# Interface changes in a nanobody against a DUF1488 protein

The target was a DUF1488 domain-containing protein from Burkholderiaceae.

Target sequence: MLAMKGRPGFFAEGRLLTFTLLSQGRDIACAVTRDALERHFLLRRESDDATLVSAFERGLRRIMEVADRKSRALRGARILVTAADLGTA

Starting nanobody, numbered sequentially along the chain: QVQLVESGGGMVQPGGSLRLSCAASGFDITFSTLSWVRRAPGKGPEWVSTIRPDSTETNYADSVKGRFTISRDNAKNTLYLQMNSLKPEDTALYYCAAKDLLTRESHWGQGTQVTVSS

Modelled complex:
């Protein structure tokens, strides 16, 4: 089962919301883009960070599934979840 | 050891094309905003283009819009600049730059020369 370790981070320069994915006993450093949150889980442009964190929480399972899938293809890398990644589900 | 290494520069005639690459090593570019900056002979640095971690967020200087395309391939840890319809005024040393949005670390390459002349 996939899980998020701890709380999501702050938006780095308003662009990335970081989180740590627990997958098969491993910690994977991840982020989801503001654009992904705006397009898939709430979303209008120029939403504040608190609104986007709420959107992240609503989309959490889908975001984690995408991050896990990408982590299998990108060994050792930090994982970025983009709007395009969520649109291909 | 952190490095950005540009390549793909050279001499071309006006109207020609070049594709620049910037390979990162010692860090991954996944969370970085990446930029191309150029320095023409006798001039200061001029910003050319920026691409954010989400590749759909790109920006260009007015002088290159419609002619240059920035892109990135995070899996290959590489930034690109496709330059079409080159003009003599595009002659410059082209640098790539990375700023990691989480660590705030900035890195610069040594540059690759582009020369556009008849």
């Amino acid at each position: 089962m996939l899980a998020m370790k701890g709380r999501p981070g702050f938006f780095a320069e308003g662009r990335l919301l970081t989180f740590t994915l627990l997958s098969q006993g491993r910690d994977i450093a991840c982020a989801v883009t503001r654009d992904a949150l705006e397009r898939h889980f709430l979303l209008r442009r120029e939403s504040d960070d608190a609104t986007l964190v709420s959107a992240f929480e609503r989309g959490l399972r889908r975001i984690m599934e995408v991050a896990d899938r990408k982590s299998r293809a990108l060994r050792g890398a930090r994982i970025l979840v983009t709007a395009a990644d969520l649109g291909t589900a | 050891q952190v490095q950005l290494v540009e390549s793909g520069g050279g001499m071309v005639q006006p109207g020609g094309s070049l594709r620049l690459s910037c390979a990162a090593s010692g860090f991954d570019i996944t969370f970085s905003t990446l930029s191309w900056v150029r320095r023409a002979p006798g001039k200061g640095p001029e910003w050319v283009s920026t691409i954010r971690p989400d590749s759909t967020e790109t920006n260009y200087a007015d002088s290159v819009k419609g002619r240059f395309t920035i892109s990135r391939d995070n899996a290959k840890n590489t930034l690109y600049l496709q330059m079409n319809s080159l003009k003599p005024e595009d002659t410059a040393l082209y640098y790539c730059a990375a700023k990691d949005l989480l660590t705030r670390e900035s890195h610069w390459g040594q540059g690759t020369q582009v020369t556009v002349s008849s």

All structures and changes in binding described here were computed, and none was measured experimentally.

## Leucine in place of Pro53, glycine in place of Asp100

The starting nanobody could not be placed reliably on the target, so its Pro53 in CDR2 and Asp100 in CDR3 had no assignable partners. Computed binding went down. The mutant's position was also uncertain, leaving the loss unexplained.

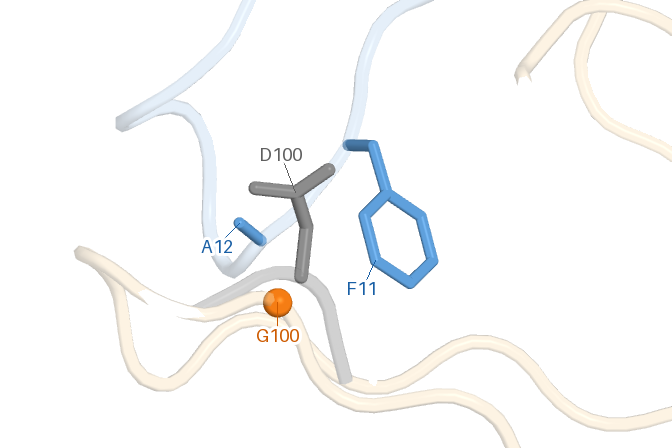
Glycine in place of Asp100 near target Phe11 and Ala12, with the parent overlaid on the mutant's pose (old residue gray, new orange, target blue). The close-ups each come from a single predicted structure, whose polar contacts are dashed; only those that persist from model to model count as bonds in the text.

## Valine in place of Phe31, methionine in place of Pro53, threonine in place of Leu102

One residue changed in each CDR, none with known contacts. The calculation disfavored this mutant and gave it no dependable pose. Losing hydrophobic bulk at 31 and 102 may have contributed.

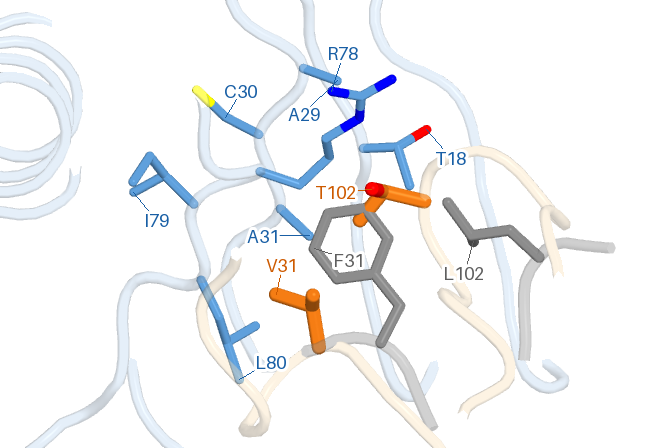
Valine at 31 and threonine at 102, with target Thr18, Ala31 and Ile79.

## Glutamate in place of Asp28, serine in place of Thr30, glutamate in place of Leu101

Two conservative CDR1 changes accompanied a new negative charge in CDR3. Predicted binding was weaker, and without a trustworthy complex the cause could not be traced.

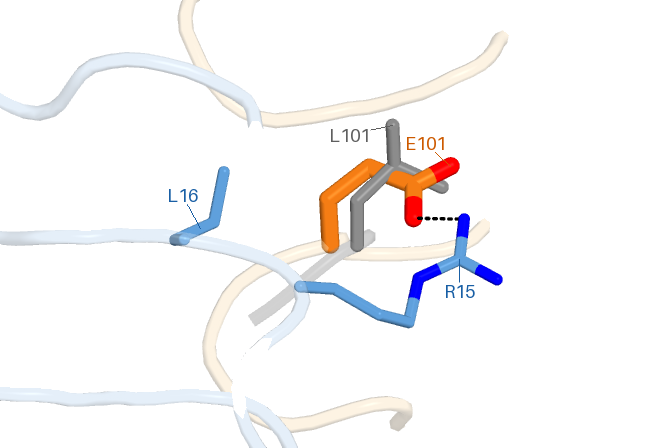
Glutamate at 101 near target Arg15 and Leu16, with the parent overlaid.

## Glycine in place of Asp28, asparagine in place of Leu102

This mutant removed a CDR1 carboxylate and made a hydrophobic CDR3 position polar. The modelled interaction got weaker, again with no reliable contacts to interpret.

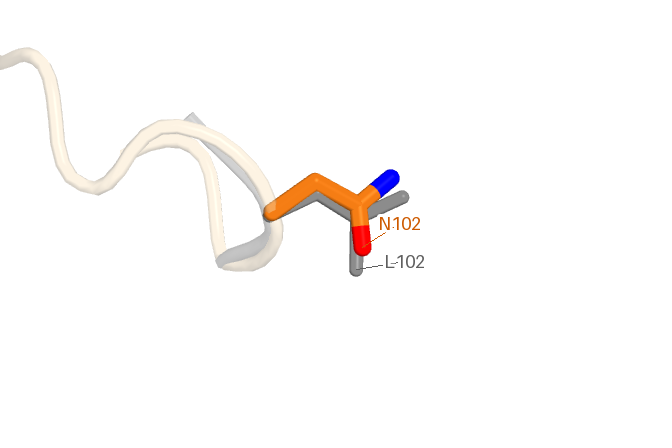
Asparagine at 102 with the parent overlaid and no target residue near enough to draw.

## Tyrosine in place of Thr30, leucine in place of Thr56, tryptophan in place of Leu101

Each CDR received a larger side chain. Computed binding fell, and the added bulk did not settle the nanobody on a site.

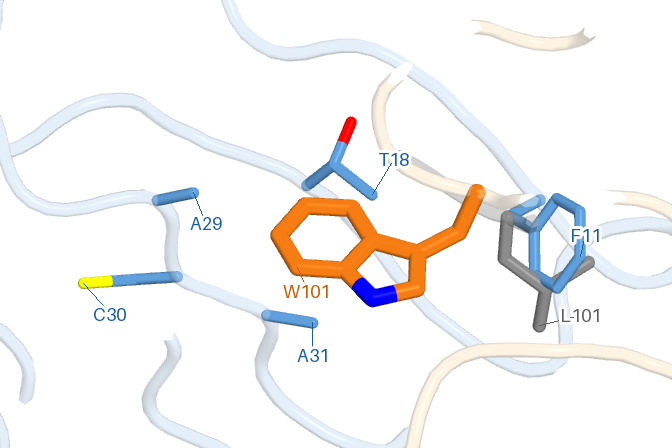
Tryptophan at 101 near target Phe11, Thr18 and Ala31, with the parent overlaid.

## Tyrosine in place of Arg52, glutamine in place of Asp54

Two oppositely charged CDR2 residues became neutral. Predicted binding was essentially unchanged and the pose remained uncertain, so the parent sequence was kept.

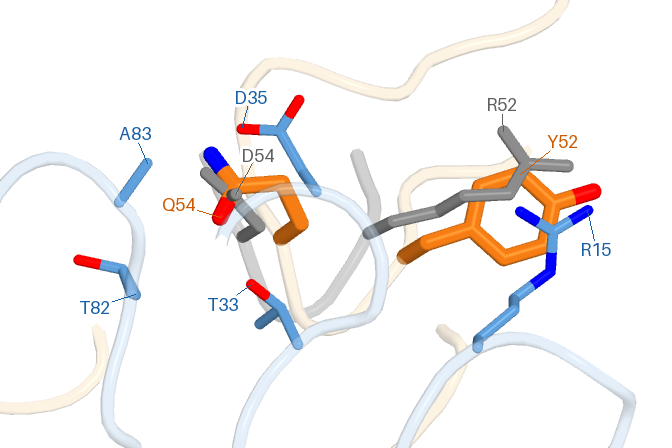
Tyrosine at 52 and glutamine at 54, with target Arg15, Thr33 and Asp35.

## Alanine in place of Asp28, isoleucine in place of Leu101

CDR1 lost a charge, while a CDR3 side chain stayed hydrophobic but became branched nearer the backbone. The pair was disfavored by the calculation, for reasons the poorly defined complex could not reveal.

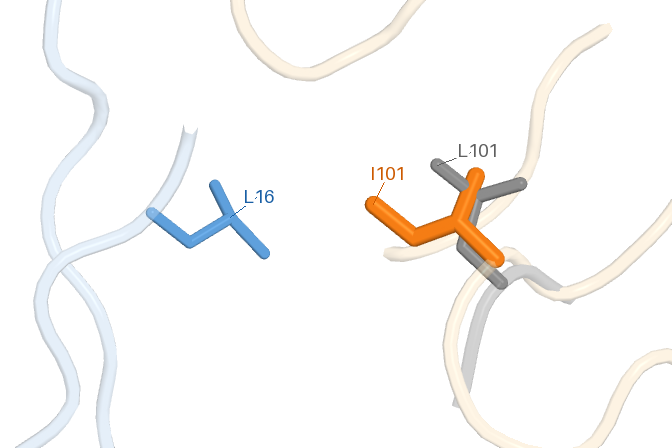
Isoleucine at 101 beside target Leu16, with the parent overlaid.

## Glutamate in place of Phe31, asparagine in place of Leu101

Hydrophobic residues in CDR1 and CDR3 gave way to polar ones. The modelled interaction weakened. Less nonpolar surface to bury was a plausible cause, though no reliable pose supported it.

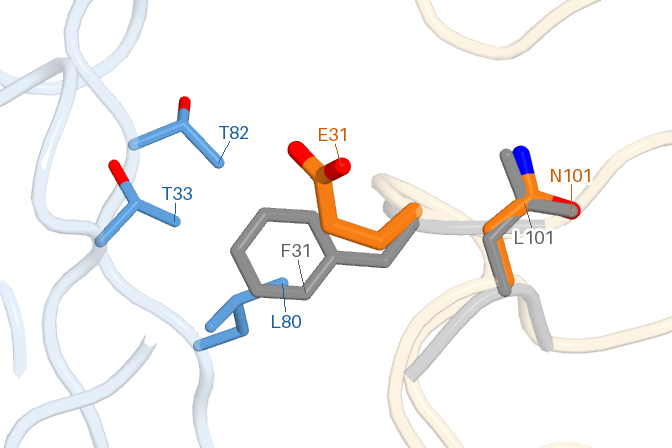
Glutamate at 31 and asparagine at 101, with target Thr33, Leu80 and Thr82 and the parent overlaid.

## Serine in place of Arg52, arginine in place of Lys99

Both old residues were basic, one in CDR2 and one in CDR3, and neither had a known partner. Computed binding went up, and this mutant became the parent sequence.

The nanobody now had a defined pose, in which Arg99 formed a salt bridge with target Glu13 and Ser52 just grazed target Arg15. Arginine may have reached the carboxylate better than lysine, while serine may have relieved crowding or repulsion near Arg15. The effects were not separated, although removing the charge at 52 had not sufficed in the earlier tyrosine mutant.

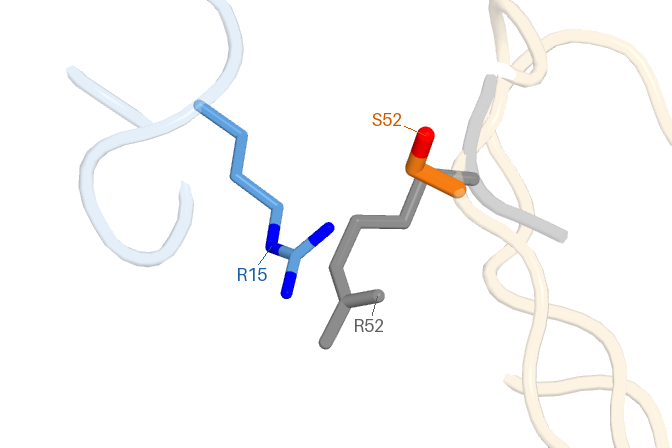
Serine in place of Arg52, beside target Arg15.

## Tyrosine in place of Phe31, valine in place of Leu102

Phe31 in CDR1 lay against target Leu16, Cys30, Ala31, Arg78, Ile79 and Leu80, and Leu102 in CDR3 rested on target Leu16 and Thr18. Predicted binding was stronger, and both changes were carried forward.

Tyr31 kept most of the ring's packing and added hydrogen bonds to the target backbone at Cys30, Ala31 and Ile79. Val102 only brushed target Ala12, Leu16 and Thr18. The gain could have come from those bonds, the smaller residue at 102, or both.

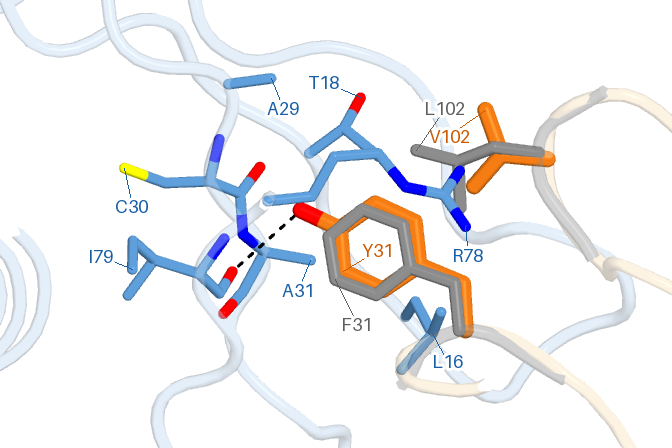
Tyrosine at 31 and valine at 102, with target Leu16, Thr18, Cys30, Ala31 and Ile79.

## Tyrosine in place of Asp54, threonine in place of Arg99, asparagine in place of Leu101

Asp54 hydrogen-bonded to target Thr33 and touched Thr82, close to the like charge of target Asp35. Arg99 paired with target Glu13, and Leu101 lay against target Glu13 and Arg15.

Computed binding dropped sharply, and the defined pose was lost. Threonine could not supply the salt bridge, and the other changes probably disturbed hydrogen bonding and packing.

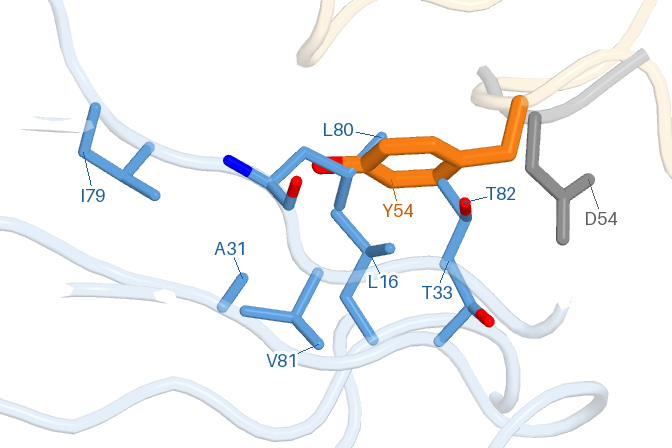
Tyrosine at 54, overlaid on the parent's pose near target Thr33, Leu80 and Thr82.

## Arginine in place of Thr56, tyrosine in place of Arg99

Thr56 in CDR2 leaned on target Asp35, while Arg99 held target Glu13. The modelled interaction got weaker.

Arg56 made a salt bridge with Asp35 but also pressed against the positively charged target Arg39, and Tyr99 found no consistent partner. The new ion pair apparently did not make up for that repulsion and the lost bridge.

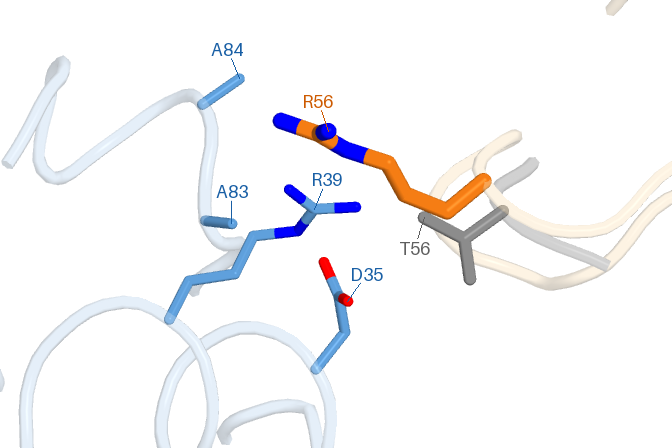
Arginine in place of Thr56, with target Asp35 and Arg39.

## Glutamine in place of Asp28, lysine in place of Tyr31, aspartate in place of Glu57

Asp28 and Glu57 formed salt bridges with target Arg78 and Arg15, respectively, and Tyr31 covered the patch around target Leu16 and Ile79. The calculation strongly disfavored this mutant and no longer placed it reliably.

Lysine probably suited that largely nonpolar patch poorly. Neutralizing one acid and shortening the other may also have cost both bridges.

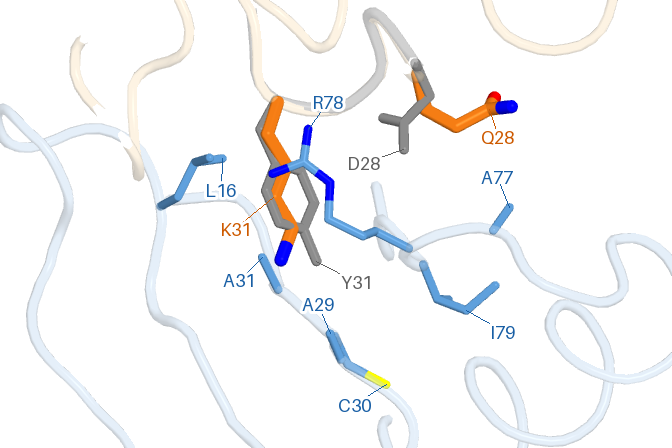
Lysine at 31 and glutamine at 28, overlaid on the parent's pose near target Leu16, Arg78 and Ile79.

## Tyrosine in place of Asp54, glutamate in place of Arg99

Asp54 sat against target Thr33 and Thr82, and Arg99 balanced the charge of target Glu13. Predicted binding was far weaker, with no settled pose. Glutamate would be expected to repel Glu13, though a bulky ring at 54 may have shared the blame.

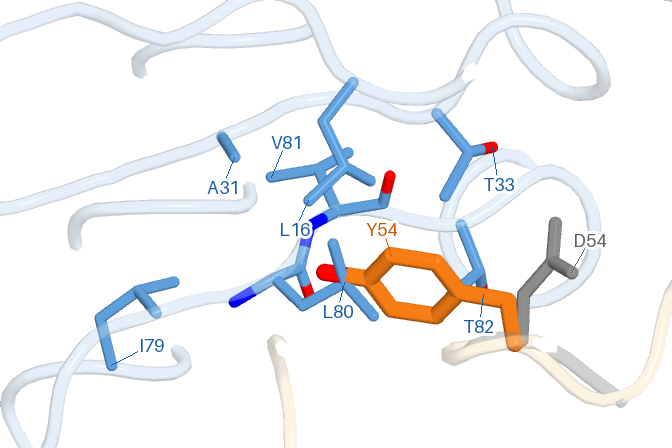
Tyrosine in place of Asp54, overlaid on the parent's pose near target Leu16, Thr33 and Thr82.

## Isoleucine in place of Thr30, phenylalanine in place of Tyr31, serine in place of Thr56

Thr30 touched only target Leu80, Tyr31 combined ring packing with hydrogen bonds to the target backbone, and Thr56 met target Asp35. The modelled interaction got stronger, making this the new parent sequence.

Ile30 spread across target Arg78, Ile79 and Leu80. Phe31 occupied the same patch as tyrosine without the hydrogen bonds, Ser56 still met Asp35, and Val102 settled onto target Thr18. Broader hydrophobic contact at 30 was a likely contributor, though it was not tested alone. The tyrosine hydroxyl appeared dispensable here.

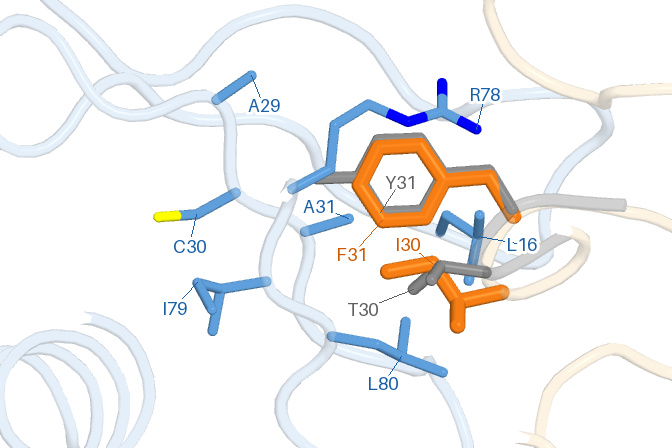
Isoleucine at 30 and phenylalanine at 31, with target Leu16, Arg78, Ile79 and Leu80.

## Threonine in place of Ile30, threonine in place of Ser56, tyrosine in place of Arg99

Ile30 spanned target Arg78 to Leu80, Ser56 touched target Asp35, and Arg99 bridged to target Glu13. Computed binding went down steeply.

Thr30 reached only Leu80, Thr56 scarcely met Asp35, and Tyr99 made no lasting contact. A new backbone hydrogen bond between binder Asp28 and target Arg78 seemingly could not offset the lost packing and salt bridge.

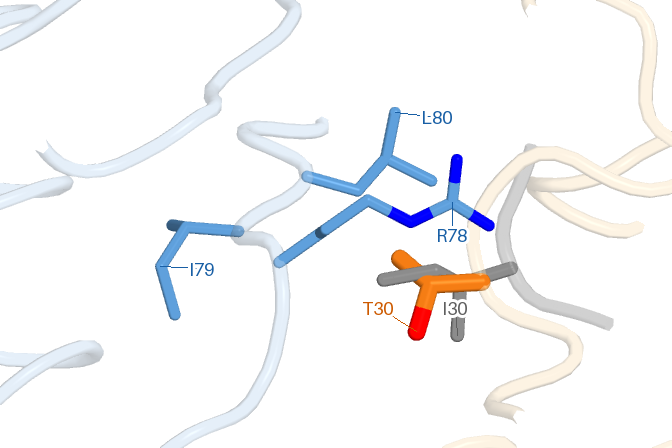
Threonine in place of Ile30, with target Arg78, Ile79 and Leu80.

## Tyrosine in place of Leu101, serine in place of Val102

In CDR3, Leu101 nestled against target Glu13, Arg15 and Leu16, and Val102 against target Thr18. Predicted binding was much weaker.

Both new residues contacted target Phe11. Tyr101 retained Arg15 and Leu16, but the unchanged Arg99 lost its bridge to Glu13. This suggested that the loop had shifted, trading a valuable ion pair for less useful packing.

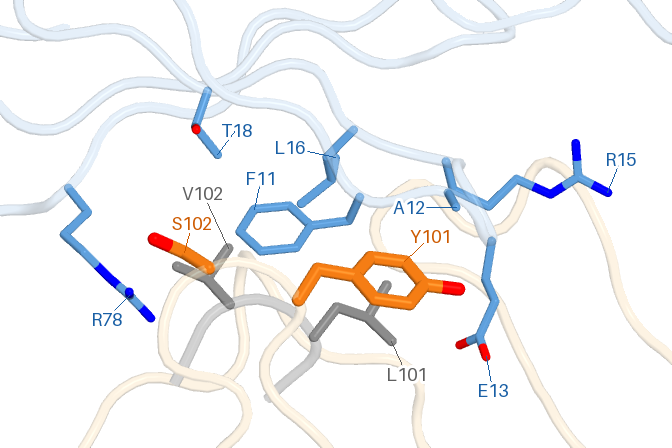
Tyrosine at 101 and serine at 102, with target Phe11, Glu13, Arg15, Leu16 and Thr18.

## Threonine in place of Ile30, threonine in place of Ser56, histidine in place of Arg99

The contacts at stake were again Ile30 with target Arg78 to Leu80, Ser56 with target Asp35, and Arg99 with target Glu13. This mutant was disfavored by the calculation.

Both threonines and Asp28 behaved as in the otherwise identical Tyr99 mutant, but His99 hydrogen-bonded to Glu13. Keeping that polar link probably explained why histidine cost less than tyrosine.

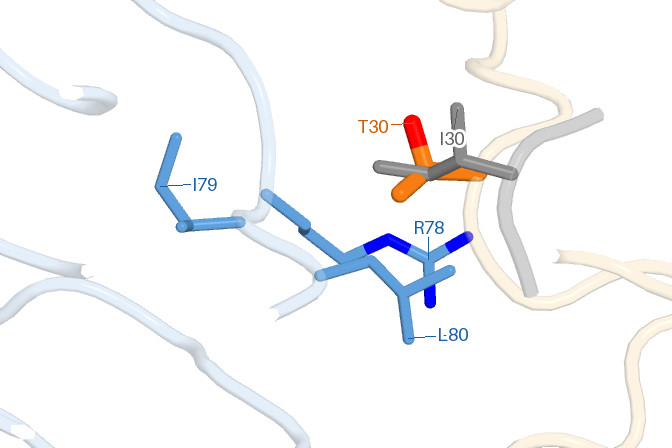
Threonine at 30, beside target Arg78, Ile79 and Leu80.

## Tyrosine in place of Ile30, isoleucine in place of Phe31

These CDR1 neighbors shared target Arg78, Ile79 and Leu80, with Phe31 also reaching target Leu16, Cys30 and Ala31. The modelled interaction became far weaker, and the pose grew uncertain. A ring at 30 apparently could not stand in for one at 31, suggesting that shape mattered as well as hydrophobicity.

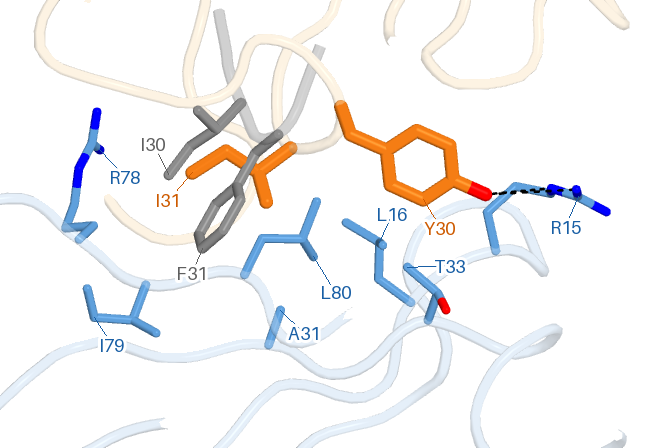
Tyrosine at 30 and isoleucine at 31, overlaid on the parent's pose near target Leu16, Ala31, Ile79 and Leu80.

## The resulting nanobody and the target's preferences

The best design carried Ile30, Ser52, Ser56, Arg99 and Val102 as its differences from the start. Its predicted binding was far stronger, and its interface was modelled with confidence.

Final sequence: QVQLVESGGGMVQPGGSLRLSCAASGFDIIFSTLSWVRRAPGKGPEWVSTISPDSSETNYADSVKGRFTISRDNAKNTLYLQMNSLKPEDTALYYCAARDLVTRESHWGQGTQVTVSS

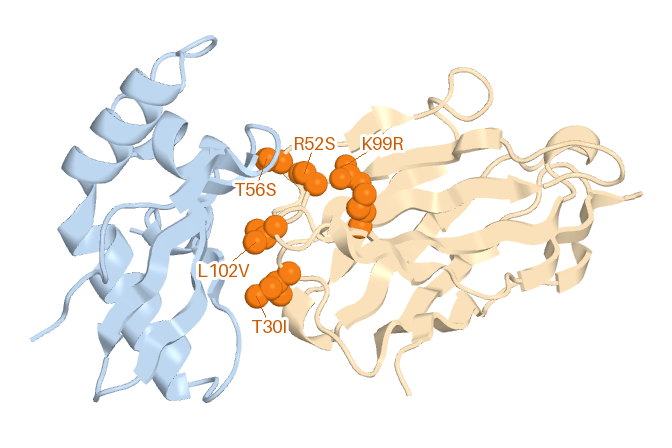
The final complex, with the target pale blue, the nanobody pale orange and side chains that differ from the start as orange spheres.

In CDR1, the predictions favored phenylalanine or tyrosine at 31, on the patch around target Leu16, Ala31 and Ile79, with isoleucine at 30 extending the packing. In CDR3, they favored arginine at 99 to pair with target Glu13, leucine at 101 against target Glu13, Arg15 and Leu16, and a compact valine at 102 on target Thr18. The preferred CDR2 had small serines at 52 and 56, with Pro53 resting on target Leu16.

Polar contacts completed the modelled interface. Binder Asp28 and Asp100 paired with target Arg78, binder Glu57 and Thr33 engaged target Arg15, and binder Asp54 hydrogen-bonded to target Thr33.

Because changes came in groups, most single-position preferences remained inferences. With that caution, the predictions argued against losing the ring at 31, putting tyrosine at 54, making 101 or 102 polar, or breaking the salt bridge from Arg99 to target Glu13, whether directly or through its neighbors in the loop.